The site on this CHAP domain-containing protein from Pseudomonadota posed a mixed chemical problem. Several arginines lay among prolines, valines, tyrosines and glycine-containing loops, so an antibody Fv had to accommodate positive charge, nonpolar patches and exposed backbone together. The structures and binding effects described here were inferred by computation, and none was observed experimentally.

Target sequence: MAGYSVDAAVKHLDANAHTKSQGRCARYVREAIEAGGAKIPLPRPVYAKDYGPVLAKLGFTKVPAVAYSPQRGDIIVLQPPSGQVAGHIEMFNGSKWVSDFVQGTDVYPGPAYRKEQVSYEVYRP

Starting Fv: VH: EVQLQQSGTVLARPGASVKMSCKASGYNFEDSIIHWVKQRPGQGLEWIGTIQPGYGKTSYNQKFKGKAKLTAVTSASTAYMEVSSLTNEDSAVYYCTRGESDDDEYGDYWGQGTSVTVSS VL: DVLMTQTPLSLPVSLGDQASISCRSSQSLEYSDGFYSLEWYLQKPGQSPKLLIYKASDRASGVPDRFSGSGSGTDFTLKISRVEAEDLGVYYCFQSLYSFTFGGGTKLEIK

The two are predicted to dock like this:
């Protein structure tokens, strides 16, 4: 993706992420993408679940989930568990999944996501 | 300062429609959400629906689908709600309330309310 | 979808008393590990609702520290350590995880 710095994006996200969830992953990941040099077009979505088309428009490409191996700067967009509204978005820093908080090696941010094994899509810069 | 200024009291006939407004100031209207909330006299708060003014998406309480229609004009920083096919059960105070984009979906600032009375 | 049950419906108090209001949801309100999408509002007579508590336990700006929120999962409590006259009105809990739902309200009133 021309003009985008994965290193700047990941560093921004790592510097701002908390140890505990703040409930607002979309803002944190969006600000990281912008720190990497990509401009999120206006109007932008409120909910993380709607970011897939935004990432595609910025030049991220979908990565097949089969035998997936994370790379630094990969972004996951998770649809919400059944009945929930927001969904979730997170970026791989090279060793951990990070959003508004450090999730570690677990792609799921919370119990309902884990229980339902919520579907997700992977976007690569 | 954040303000939500709602349109004035409405007296309406059964079967009519009413369109009320919620004018926002003091923040970035396009990056927020607006909830609409109904309160019948002497009763509790009931969520009607939510609009993302910049993004243009709406969601509704199933009870109000087809009854309420949410729109927004971003250049005027104004959200609108139209309530159709009015009955006495639509007599209520209607509030708009702001949620911040990306951070907080709950209403942190509220309009003063629009009172709607439907004559039976 | 998500039912929000508040108890009691009416809570008569004397000024200076402690008050405790319960909110129970039909489903867990945990969005992510340790984050609960639950808010408390106060509506004073003739006024719009005002936010008191968000994230189950965080006080909104300007809310006195006599207000505290607690709870997890499906059970949440709002406590007022010393009720003042300005605290009278109707308290609502609100969830924002499964769409948006208010509790039925608890009226705090003088004995």

Binder residues carry H: or L: for the heavy or light chain, and target residues have no prefix. Numbering is sequential along each chain and follows no antibody scheme. Each step was compared with the incumbent, the best design up to that point.

## Step 1: H:32, H:103 and L:97

This step combined S to L at position H:32, D to Q at H:103 and L to S at L:97. H:S32 had grazed V46, H:D103 had rested against R24, and L:L97 had contacted Q84 and shared a backbone hydrogen bond with V85. In silico, the mutations left affinity about unchanged, and they were not kept.

H:Q103 hydrogen-bonded to H88 and the backbones of G23 and G87. However, H:L32 found no steady partner, L:S97 made only glancing contact, and the H:D102–R30 salt bridge and L:Y31–H88 hydrogen bond disappeared. Gains and losses may have cancelled.

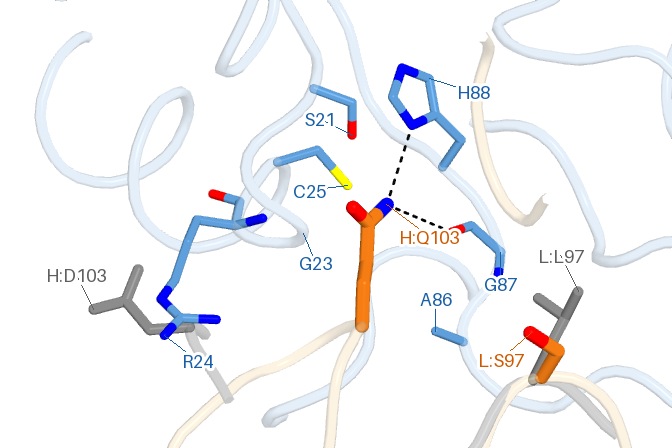
D to Q at H:103 and L to S at L:97 near G23, G87 and H88, with the old binder overlaid on the new pose, old side chains gray, new ones orange and target residues blue. Here and below, any dashes link polar atoms that lie close in one sampled model; the text follows the consensus of the predictions, so the two can differ.

## Step 2: H:100

E to N at position H:100 neutralized a CDR-H3 residue that had brushed R24. With this mutation, the binder was predicted to grip the target about as well as the incumbent, which stayed. Asparagine also only brushed R24, suggesting that the charge contributed little in this pose.

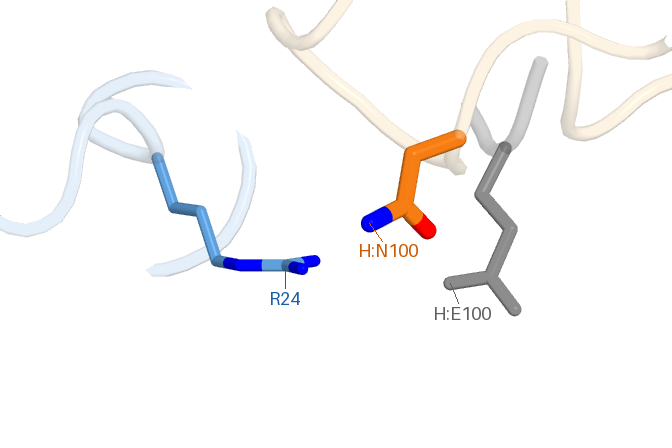
E to N at H:100, shown with R24.

## Step 3: H:103

D to E at position H:103 lengthened the acid lying against R24. Predicted binding stayed put, as did the incumbent. Glutamate hydrogen-bonded to the backbone from G23 to C25 and reached A86. The cost of ordering and desolvating a longer charged side chain may have offset these additions.

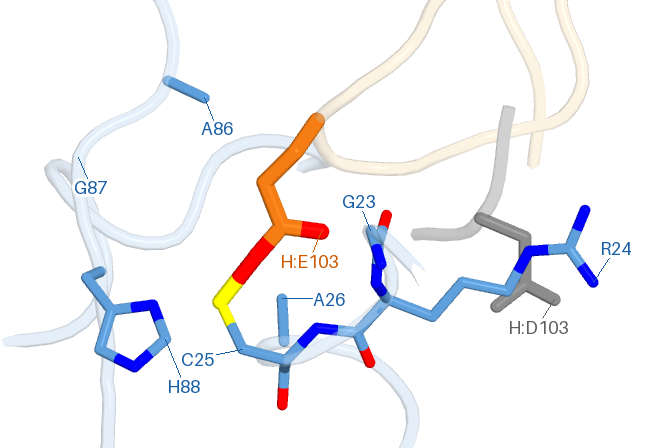
D to E at H:103 near G23, R24 and C25, with the old binder overlaid on the new pose.

## Step 4: Threonine at L:35

F to T at position L:35 replaced a CDR-L1 ring that had covered S21, Q22 and G23. The resulting complex was likely looser than the incumbent's, and the mutation was dropped.

Threonine merely skimmed S21 and R24. Nearby, L:E30 left P111, and L:Y31 and L:S32 lost their hydrogen bonds to H88 and S21, respectively. The ring had probably helped seat the whole loop, and new heavy-chain bonds to the P43 and R44 backbone apparently could not compensate.

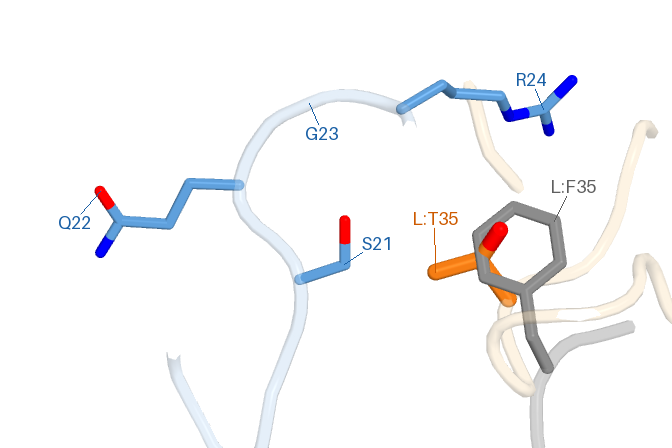
F to T at L:35, shown with S21 through R24.

## Step 5: Tyrosine at L:35

F to Y at position L:35 added a hydroxyl to the same ring over S21 through G23. Our calculations indicated that this was roughly neutral toward complex formation, so phenylalanine remained. Tyrosine covered all three residues, presumably because it preserved the broad six-membered ring.

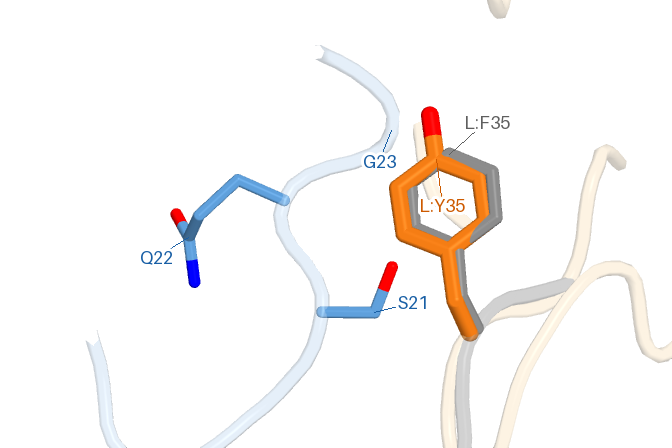
F to Y at L:35, shown with S21, Q22 and G23.

## Step 6: Histidine at L:35

F to H at position L:35 exchanged the ring on S21 through G23 for a smaller, more polar one. In silico, this lowered affinity sharply, and it was discarded. Histidine retained only S21, while H:S101 gained contact with V46. Uncovering Q22 and G23 probably hurt, although the contacts did not explain why histidine fared worse than threonine.

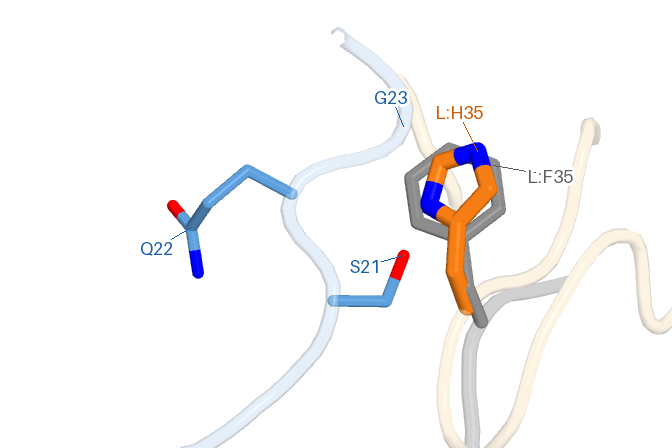
F to H at L:35, shown with S21, Q22 and G23.

## Step 7: H:54, H:102 and H:105

G to V at position H:54 came with D to F at H:102 and E to D at H:105. H:G54 had grazed P43, H:D102 had contacted R27 and formed a salt bridge with R30, and H:E105 had leaned on Y47. With these mutations, the modelled binder gripped the target worse and was set aside.

H:V54 met P43 and H:F102 made a backbone hydrogen bond with V46, but the R30 salt bridge was gone and H:D105 scarcely reached Y47. Either loss could have been responsible.

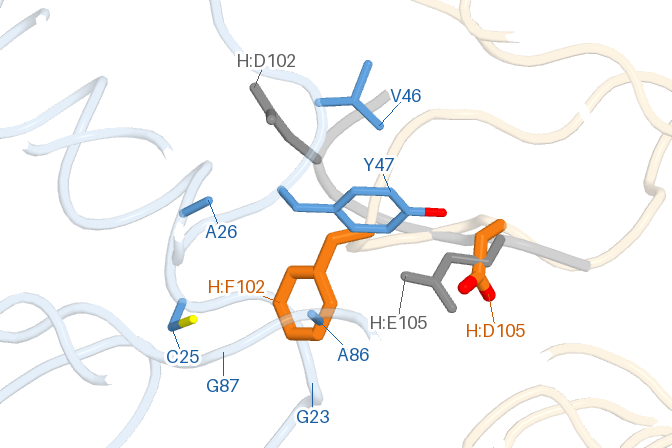
D to F at H:102 and E to D at H:105 near A26, V46 and Y47, with the old binder overlaid on the new pose.

## Step 8: H:101

S to A at position H:101 removed a hydroxyl from a residue in marginal contact with V46. Predicted binding went up, and this design became the incumbent.

Alanine only grazed G23 and R24, so its own contacts did not explain the gain. It may have favored a different seating of CDR-H3, since neighboring H:D102 now hydrogen-bonded to the backbone of C25, A26 and R27 at the start of a helix, a setting that often suits a carboxylate.

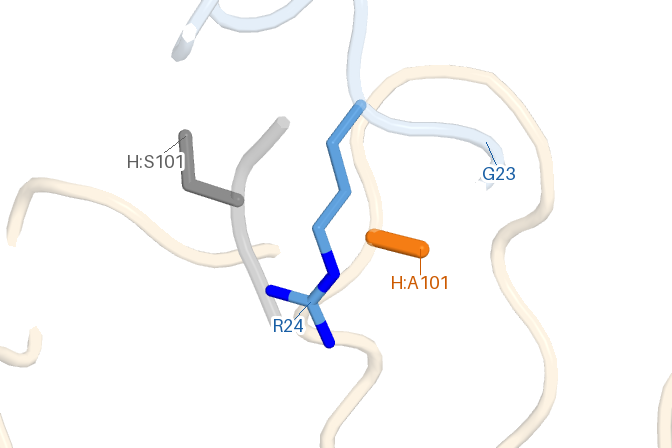
S to A at H:101 near G23 and R24, with the old binder overlaid on the new pose.

## Step 9: H:31, L:33 and L:35

The mutations were D to Y at position H:31, D to Q at L:33 and F to Q at L:35. H:D31 had formed a salt bridge with R44, L:D33 had paired with R114 and the P109 backbone, and L:F35 had covered S21 through G23. The new complex was likely looser than the incumbent's and was not retained.

H:Y31 lay against R44, L:Q33 hardly met P109 and P111, and L:Q35 contacted K20 and the S21 backbone. L:Y31 also lost its bonds to G87 and H88. With two salt bridges and a ring removed together, no single cause could be isolated.

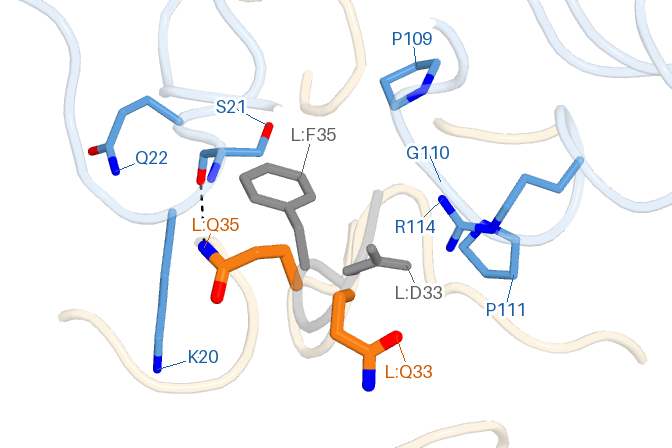
F to Q at L:35 and D to Q at L:33, shown with K20, S21, P109 and R114.

## Step 10: L:55

K to H at position L:55 altered a CDR-L2 residue resting on Q22. Our calculations indicated little effect on complex formation, and lysine stayed. Histidine only skirted Q22 and R24, while H:D104 gained contact with R24, perhaps an even trade.

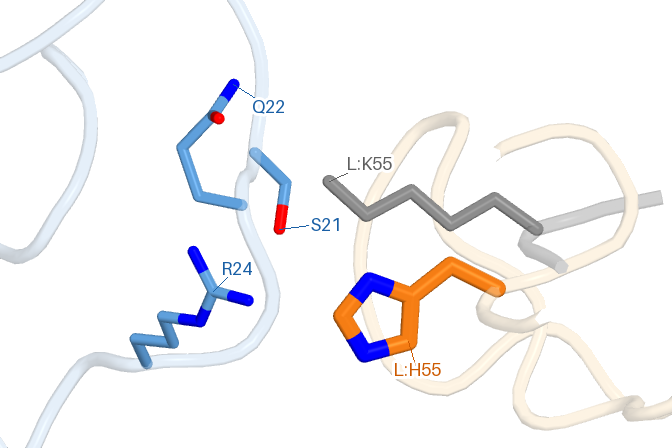
K to H at L:55, shown with S21, Q22 and R24.

## Step 11: L:30

E to I at position L:30 replaced the acid touching P111 with a branched hydrocarbon. In silico, affinity fell steeply, so glutamate was retained. Isoleucine still touched P111, but L:Y31 lost contact with Y113. Branching may have disturbed the loop, or the charge may have mattered near this basic surface, but the contacts did not explain so large a drop.

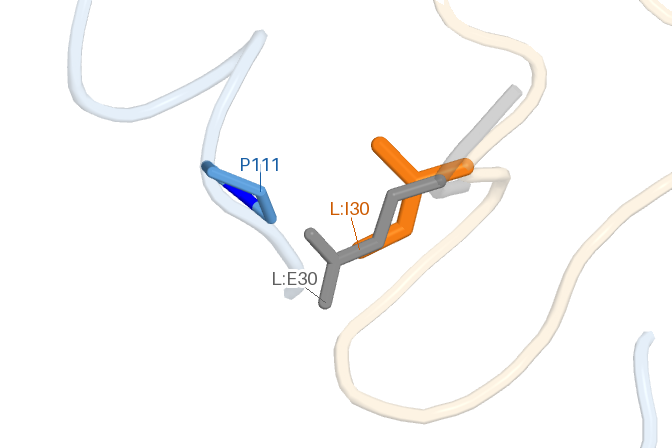
E to I at L:30, shown with P111.

## Step 12: H:102, H:105 and L:32

This step joined D to E at position H:102, E to L at H:105 and S to A at L:32. H:D102 had touched R24, A26 and V46 and bonded to the backbone from C25 to R27, while H:E105 had rested on Y47. L:S32 had hydrogen-bonded to S21 and contacted F101 and P109. With these mutations, the binder was predicted to grip better, and all three joined H:A101 in the incumbent.

H:E102 formed a salt bridge with R30 and hydrogen bonds with Y51 and the V46 backbone. H:L105 kept Y47, and L:A32 kept F101 and P109 without the S21 bond. The longer acid and the less polar packing groups were plausible contributors, but none was tested alone.

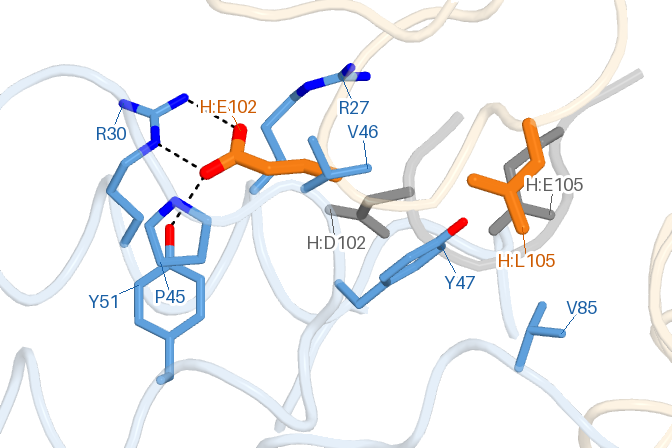
D to E at H:102 and E to L at H:105, shown with R30, V46, Y47 and Y51.

## Step 13: H:100, H:103 and L:33

E to N at position H:100 accompanied D to R at H:103 and D to I at L:33. In this incumbent, H:E100 had formed a salt bridge with R27, H:D103 had bonded to the C25 and A26 backbone, and L:D33 had held R114 and P109. Computed binding went far down, and the set was rejected.

H:N100 only brushed R24, H:R103 moved to A86 and G87, and L:I33 made a backbone bond with S21. H:Y55 also lost P43. Removing three acids while adding a positive charge probably suited the arginine-rich site poorly, though each mutation's share was unresolved.

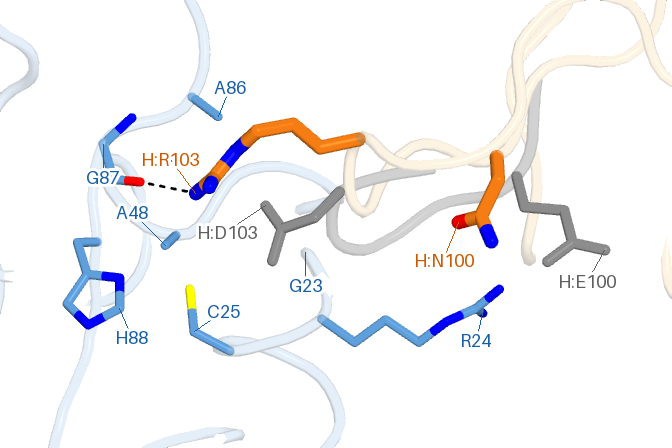
D to R at H:103 and E to N at H:100, shown with R24, C25, A86 and G87.

## Step 14: H:102, L:97 and L:99

E to W at position H:102 came with L to S at L:97 and S to F at L:99. H:E102 had bonded to R30, V46 and Y51, L:L97 had engaged Q84 and V85, and L:S99 had grazed G83 and V85. This complex was likely much looser than the incumbent's and was dropped.

H:W102 kept the V46 backbone bond and lay against R30 and Y51 without bonding to either. L:F99 contacted V85, but L:S97 lost its backbone bond there, and L:Y31 lost its bond to H88. The added aromatic bulk apparently could not replace these polar interactions.

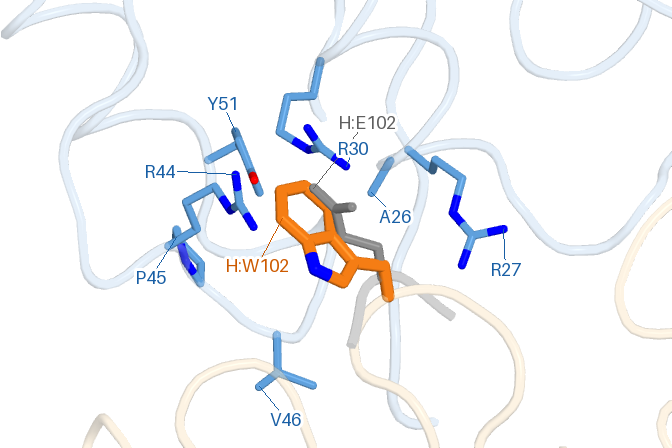
E to W at H:102, shown with R30, V46 and Y51.

## Step 15: L:98

Y to H at position L:98 shrank a CDR-L3 residue that had contacted G83 and Q84 and hydrogen-bonded to Q84. Our calculations indicated that this was about neutral toward complex formation, and tyrosine stayed. Histidine kept only the packing against Q84, suggesting that the other interactions added little.

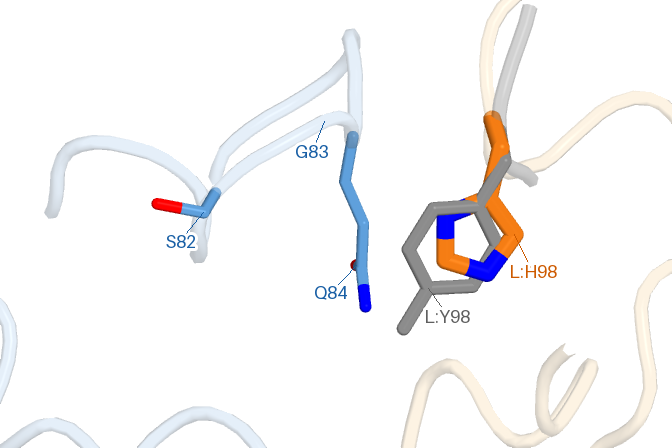
Y to H at L:98, shown with S82, G83 and Q84.

## The resulting design

The best design came from step 12 and was predicted to bind better than the start, with a confidently modelled interface. It carried S to A at H:101, D to E at H:102, E to L at H:105 and S to A at L:32.

Final Fv: VH: EVQLQQSGTVLARPGASVKMSCKASGYNFEDSIIHWVKQRPGQGLEWIGTIQPGYGKTSYNQKFKGKAKLTAVTSASTAYMEVSSLTNEDSAVYYCTRGEAEDDLYGDYWGQGTSVTVSS VL: DVLMTQTPLSLPVSLGDQASISCRSSQSLEYADGFYSLEWYLQKPGQSPKLLIYKASDRASGVPDRFSGSGSGTDFTLKISRVEAEDLGVYYCFQSLYSFTFGGGTKLEIK

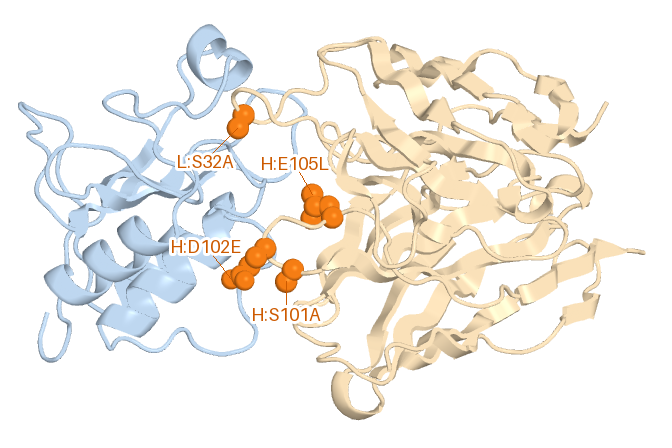
The final complex, with the target pale blue, the binder pale orange and side chains differing from the start as orange spheres.

The predictions favored a binder that met the arginines with acids: H:D31 at R44, H:E100 and H:D104 around R27 and R24, H:E102 at R30, and L:D33 at R114. They preferred alanine to serine at H:101 and accepted either acid at H:103. Leucine at H:105 and alanine at L:32 suited their nonpolar partners, though they were supported only in combination with H:E102.

In CDR-L1, the predictions favored phenylalanine or tyrosine at L:35 and glutamate at L:30, with L:Y31 seated against G87, H88 and Y113. H:Y55 on P43 through P45 and L:L97 on Q84 and V85 extended the interface, while L:55 and L:98 tolerated histidine. The calculations argued against threonine or histidine at L:35, isoleucine at L:30, and combinations that traded salt-bridging acids for bulky or positively charged side chains.